# Editing a nanobody against an AAA family ATPase

The nanobody in this series covers a mostly helical surface, with some strand and loop, on an AAA family ATPase from the Terrabacteria group. Hydrophobic side chains lie there among arginines and aspartates.

Target sequence: MPLPEGRGNVELAERLPHVRWIGGGSGAGKTTVAARLAADHGLRLYSCDPMQSDHARRSNPVDHPLLHDFLAMDMDERWVNRPPSVMLKTFHGFQGEGFHLILEDLLALPEEPPILAEGYKLLPRLVSPLLSGPNQAVWLVPTPPFRRVAVEMRGSTWDIAGRTSNAERALVNLLARDELFTGEVVKQAAALALRVIEVDGTLSLEDLTMRVAERLGLT

Starting nanobody: QLQLQESGPGLVKPSETLSLTCTVSGGSISSDDYYWGWIRQPPGKGLEWIGHIFGGIPSQYNPSLENRVTISVDTSKNQFSLKLSSVTAADTAVYYCARGPSGEDWFLPGFWDYRGQGTLVTVSS

Computed backbone of the complex, before any changes:
Amino acid sequence: MPLPEGRGNVELAERLPHVRWIGGGSGAGKTTVAARLAADHGLRLYSCDPMQSDHARRSNPVDHPLLHDFLAMDMDERWVNRPPSVMLKTFHGFQGEGFHLILEDLLALPEEPPILAEGYKLLPRLVSPLLSGPNQAVWLVPTPPFRRVAVEMRGSTWDIAGRTSNAERALVNLLARDELFTGEVVKQAAALALRVIEVDGTLSLEDLTMRVAERLGLT
Amino acid sequence: QLQLQESGPGLVKPSETLSLTCTVSGGSISSDDYYWGWIRQPPGKGLEWIGHIFGGIPSQYNPSLENRVTISVDTSKNQFSLKLSSVTAADTAVYYCARGPSGEDWFLPGFWDYRGQGTLVTVSS
């Protein structure tokens, strides 16, 4: 179900003032920061990544063609065979497909305690019309060197590359796709006058969390 | 080596509370490297996420189950538990405790990259 036109977004914004949003790129610490803030401030955490299997169950090929095309691909077609620009343009979560399922989830939750939503699917262009006040959203983006170090330090925890016929190519493609996505997030946020924090490793987790709390009006 | 083991009754009467415990060995449920969660598979259907912990605390529940679900954590025993109240026949499923990667690991196949053996819970009068 597509979102209503602009007047519908004003009505949705009036139903979601209790929601604060942390979007951004992979490897920027969104989940860890969000979990700390939710615990410290008594907020209900909504993380997008764990919902993926439930959202897939609630999906269909007509409304979610990018997801269903992706599911039909083998691992090499997902990660090795296609250039990063095509991977970006065809990945459902980066293109906003299924964002309505996130909204359904949020609207089904109680308004108390307030909600802290986090995930890469919270695109600036999709969240912006839902904001009813200042200090309601922020985007965390990693620098490319920081992102690369984070991936290298994880070891075997993430084994998507190892499930392909060419792990080296898959990893290069994944990192390149994610950098393109991060660039798109920054571009959208700038055009909409939305707040971005660039994460380069110079702030401790504690300092980054405090910076995000300030941006979200939790200080 | 990582092991996840579900335990709890396999038969629950309608309107009562389903209660399961996951015991984890070979990994820490307090770590912020992974989500640790409950998922279920109703007969003939796909996996349904129920809720999870992150950093050793309950963090998120499936909105469709929110008002009936409680997850509790005993970090000293490296265990987390599920209570699902007011059950009906629709809650009959194989229940798994599971581990999922945090952060940058968001492709559909393999998101929950470790699961226990699963335990069938039947809701029947």

All structures and binding outcomes here are computed predictions, with nothing measured in a laboratory. Each candidate is built from and compared with the template, the best design so far. Numbering runs sequentially along each chain, without an antibody scheme.

## Y35S

In the binder's CDR1, Tyr35 rests against target Thr31 and Pro50. Can a small serine take its place?

Result: The candidate comes out far behind in the prediction, with no reliable pose. Serine keeps a hydroxyl but probably cannot fill the ring's space.

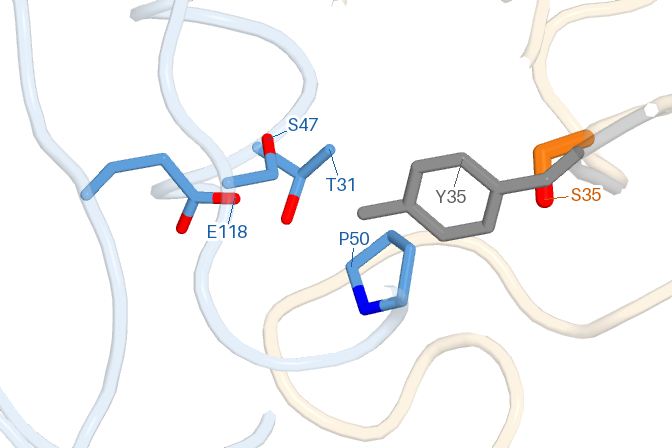
Y35S laid onto the template's pose, with the old side chain gray, the new one orange, and target residues, including Thr31 and Pro50, blue. Only one of the repeated predictions is pictured each time, with dashes for its possible hydrogen bonds; the text counts only contacts that most of the models share.

## F54E

Phe54 in CDR2 lies against target Thr31 and Ala35. How does glutamate fare there?

Result: The calculation strongly disfavors it and cannot place the binder confidently. Burying a charge against this uncharged patch of helix is likely costly.

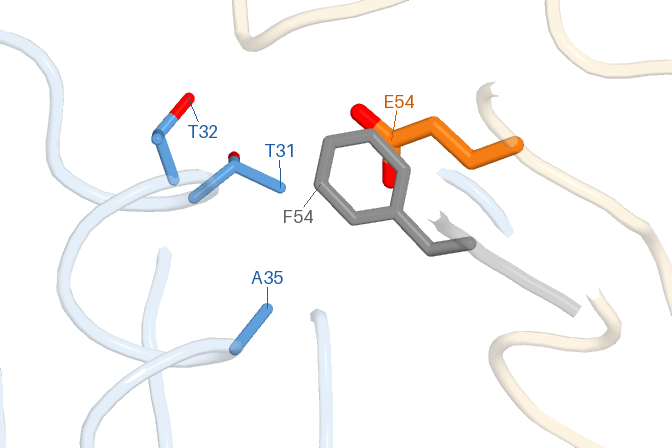
F54E beside target Thr31, Thr32 and Ala35.

## F111V

In CDR3, Phe111 covers target Asp49 and Pro50. What happens with the smaller valine?

Result: The score is about level, and the template stays. Valine makes no lasting contact, but gains elsewhere, including a salt bridge from binder Asp105 to target Arg147, may compensate.

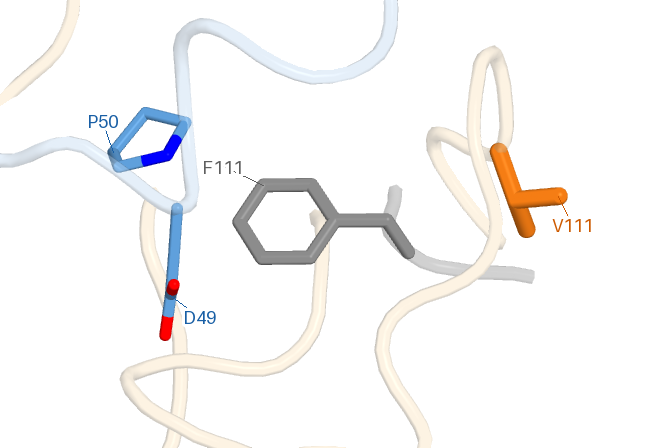
F111V beside target Asp49 and Pro50.

## Y34W

Tyr34 in CDR1 only grazes target Thr157. What does tryptophan change?

Result: This candidate comes out ahead in the prediction and becomes the template. Trp34 lies against target Ser156, while binder Trp106 gains contact with target Ile160, Ala161 and Ala170. The broader ring may help seat neighboring CDR3.

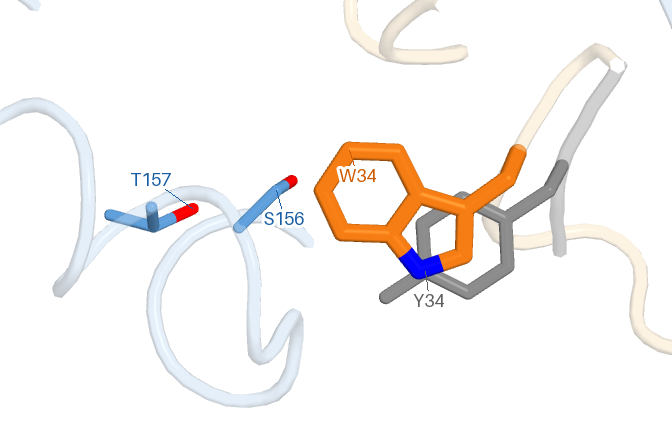
Y34W near target Ser156 and Thr157.

## F111T

Binder Phe111 still covers target Asp49 and Pro50. Can threonine stand in?

Result: It is inferior by the score. Threonine merely brushes target Asp49, Gln52 and Ser53. Since similarly sized valine is tolerated, polarity may be the problem, although the templates differ.

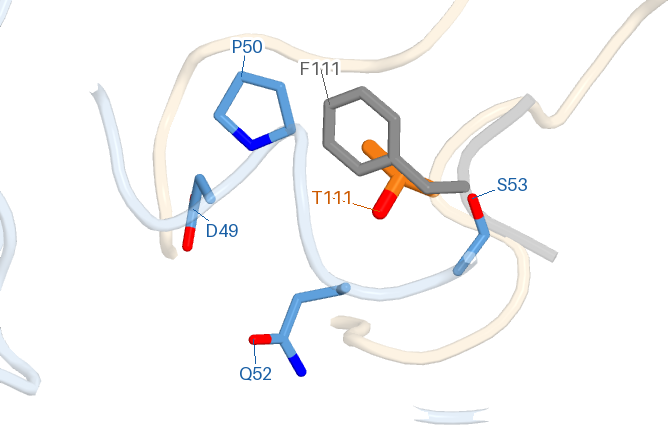
F111T among target Asp49, Pro50, Gln52 and Ser53.

## L108R

Leu108 in CDR3 leans on target Ile160. How does arginine compare?

Result: The candidate falls far behind in the prediction and has no dependable pose. Arginine probably spoils a hydrophobic contact while bringing positive charge near target Arg78 and Arg163.

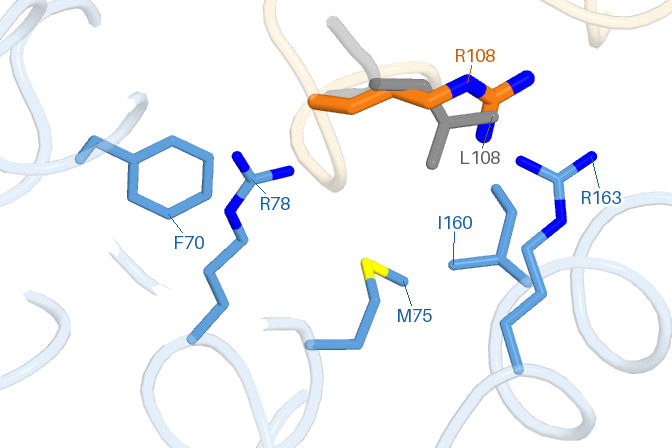
L108R with target Phe70, Arg78, Ile160 and Arg163.

## F54V+G103Y+F111M

Binder Phe54 meets target Thr31 and Ala35. In CDR3, Gly103 skims target Asp49 and Arg154, and Phe111 covers target Asp49 and Pro50. What if they become valine, tyrosine and methionine?

Result: The combination is heavily disfavored by the calculation, leaving the pose uncertain. Tyrosine might crowd the target, or valine might leave a gap, but the effects cannot be separated.

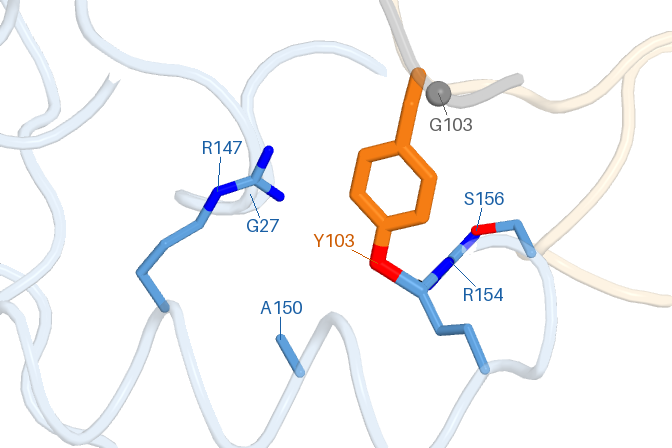
G103Y near target Gly27, Arg147 and Arg154.

## H52M+E104I+D105G

His52 in CDR2 touches target Pro50. In CDR3, Glu104 forms a salt bridge with target Lys30 but sits near target Asp49, while Asp105 pairs with target Arg147 but lies near target Asp178. How do methionine, isoleucine and glycine compare?

Result: The calculation favors the trio, and all are carried forward. Met52 keeps the Pro50 contact. Ile104 meets target Arg154 and makes a backbone hydrogen bond with Arg147, and Gly105 makes one with target Arg177. Relief of like-charge repulsion may outweigh the lost salt bridges, though no edit can be credited alone.

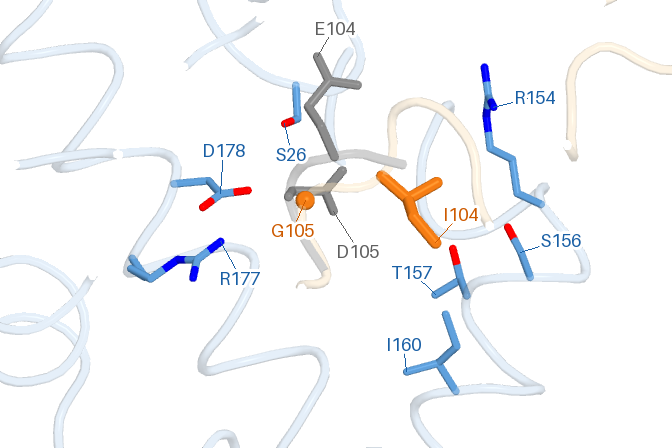
E104I+D105G near target Arg154, Arg177 and Asp178, with the old binder laid onto the new pose.

## F107L

Phe107 in CDR3 nestles among target Gln52, Leu67, Phe70, Trp79, Phe91 and His92. Does leucine suit this pocket?

Result: Leucine comes out behind in the prediction. It retains Gln52, Phe70 and Phe91 but loses the rest, suggesting that this aromatic pocket prefers a larger, flat side chain.

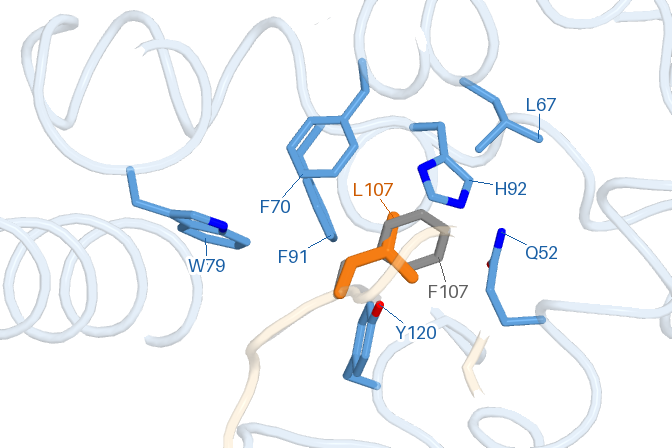
F107L among target Gln52, Leu67, Phe70, Trp79, Phe91 and His92.

## P58A

Pro58 in CDR2 has no consistent contact with the target. Does alanine make a difference?

Result: Superior by the score, this candidate becomes the template. Ala58 reaches target Ala35, as do binder Phe54 and Ile57, though binder Phe107 loses target Trp79. Removing proline's constraint may let the loop settle against the helix.

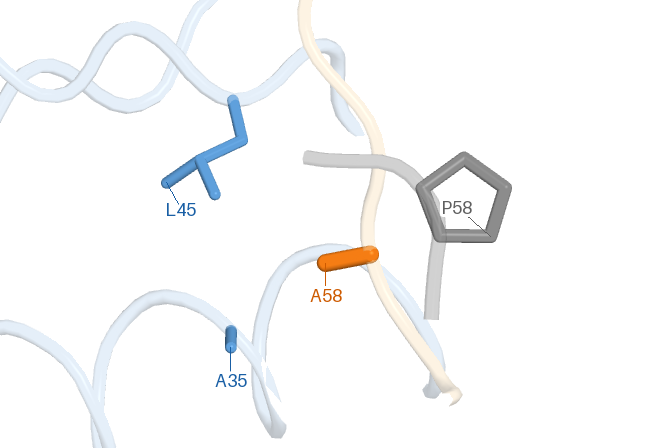
P58A near target Ala35 and Leu45, with the old binder laid onto the new pose.

## W106M

Trp106 in CDR3 spans target Trp79, Ile160, Ala161, Ala170 and Leu174. What does methionine do here?

Result: The prediction is roughly a tie, so tryptophan stays. Methionine still reaches Trp79, Ile160 and Leu174, which apparently provides enough hydrophobic contact.

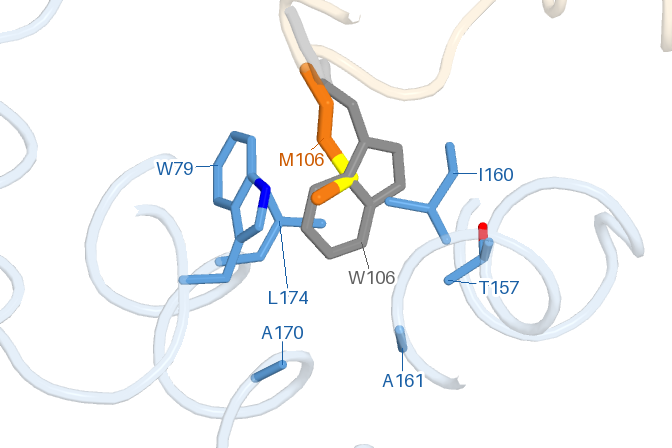
W106M among target Trp79, Ile160, Ala161, Ala170 and Leu174.

## G110S

Gly110 in CDR3 lightly touches target Ser53. What comes of replacing it with serine?

Result: The calculation has no real preference, and glycine stays. Serine's contact is equally faint, and a new salt bridge from binder Asp113 to target Arg163 brings no evident net benefit.

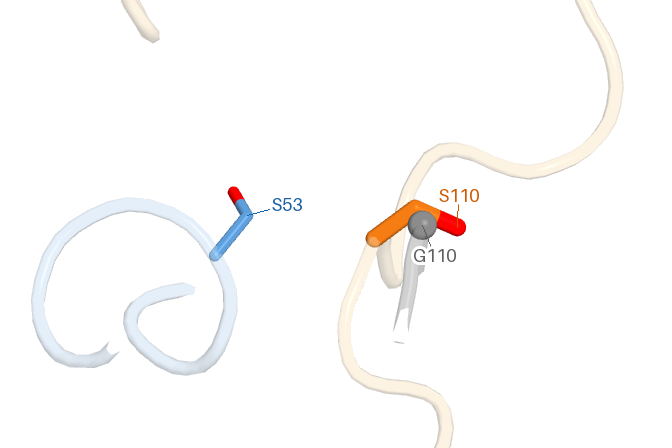
G110S beside target Ser53.

## I57D

Ile57 in CDR2 lies along target Ala35, Arg36 and Ala39. Does aspartate suit this helix?

Result: The edit is disfavored by the calculation. Aspartate only grazes Ala39 and forms no salt bridge with Arg36, so lost nonpolar contact is the likely cost.

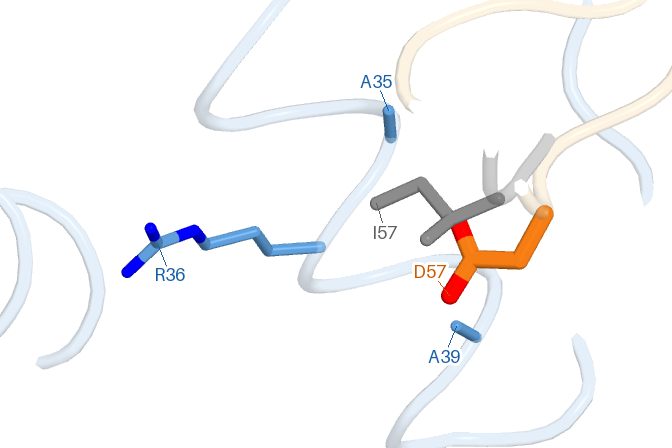
I57D beside target Ala35, Arg36 and Ala39.

## Q60I+I104D+F111D

Gln60 in CDR2 touches target Tyr46 and hydrogen-bonds to the target's Ser47 backbone. Binder Ile104 contacts target Arg147, Arg154 and Ile160, and binder Phe111 meets target Asp49, Pro50, Gln52 and Ser53. How do an isoleucine and two aspartates fare?

Result: This set is far inferior by the score. The pose moves, and Ile60 lacks the hydrogen bond. Asp104 and Asp111 pair with target Arg147 and Arg163, respectively, but these salt bridges apparently cannot repay the losses. No single edit can be blamed.

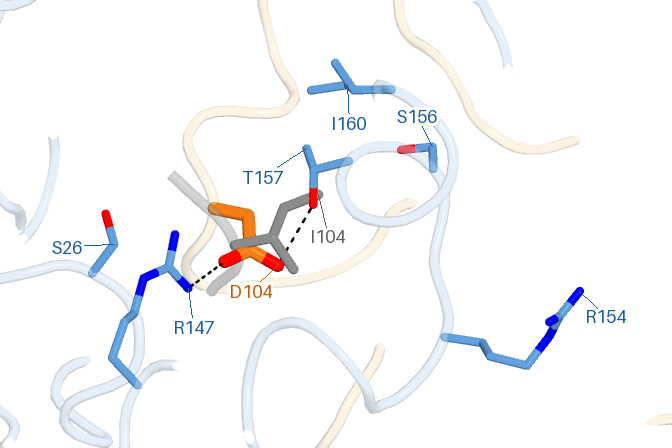
I104D near target Arg147, Arg154 and Ile160.

## F111N

Binder Phe111 rests on target Asp49, Pro50 and Gln52, with a backbone hydrogen bond to target Ser53. Can asparagine serve?

Result: It lands far behind in the prediction. Asparagine holds no stable contact, the binder shifts, and hydrogen bonds to target Thr32, Arg147 and Arg154 disappear. Together with valine and threonine, this suggests that nonpolar character matters more here than size.

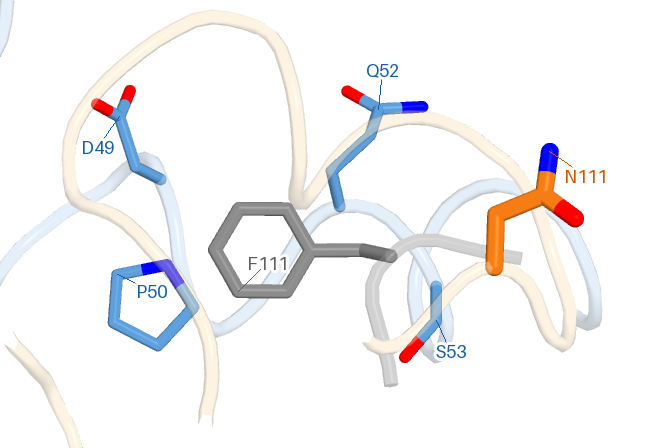
F111N among target Asp49, Pro50, Gln52 and Ser53.

## S102F

Ser102 in CDR3 makes a backbone hydrogen bond with target Arg154. What does phenylalanine bring?

Result: The calculation disfavors it. Phe102 keeps the bond and presses against target Thr31 and Arg154, but binder Asp32 loses its hydrogen bonds to target Thr32 and Arg154, and binder Asp33 loses its salt bridge to Arg154. The ring probably displaces these CDR1 partners.

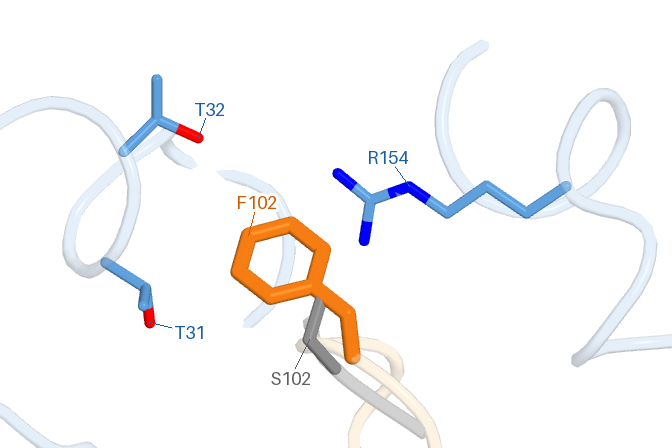
S102F beside target Thr31, Thr32 and Arg154.

## What this target wants

The best design of the series carries Y34W+H52M+P58A+E104I+D105G. It comes out far ahead of the start, with a confidently predicted interface.

Final nanobody: QLQLQESGPGLVKPSETLSLTCTVSGGSISSDDWYWGWIRQPPGKGLEWIGMIFGGIASQYNPSLENRVTISVDTSKNQFSLKLSSVTAADTAVYYCARGPSGIGWFLPGFWDYRGQGTLVTVSS

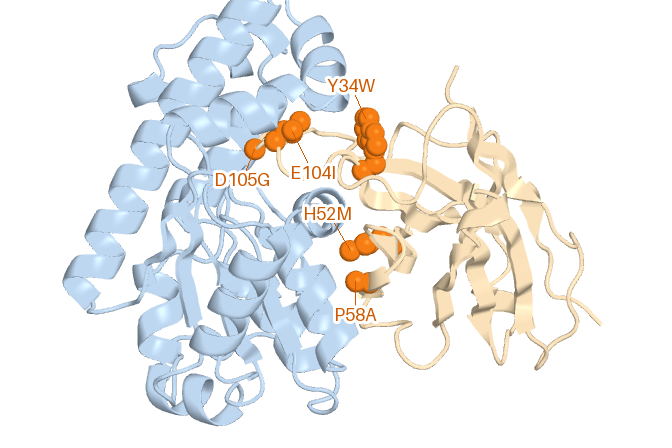
The final complex, with the target pale blue, the binder pale orange, and side chains that differ from the start as orange spheres.

The predictions favor a binder that covers the target's Thr31, Ala35 and Pro50 region with aromatic Tyr35 and Phe54, nonpolar Ile57 and small Ala58. They also favor the broad ring of binder Trp34 against target Ser156.

In CDR3, they favor Phe107 in the aromatic pocket and hydrophobic Leu108 against target Ile160. Binder positions 106 and 111 tolerate the smaller nonpolar methionine and valine, respectively, and 110 accepts serine. Binder Met52, Ile104 and Gly105 are supported only as a group. The modelled interface also includes polar links from binder Asp32, Asp33 and Gln60, none edited alone.

The calculations argue against charge at binder positions 54, 57 and 108, polar side chains at 111, and bulk at 102. Despite the target's many arginines, they prefer well-fitted hydrophobic side chains to the added acids tried here.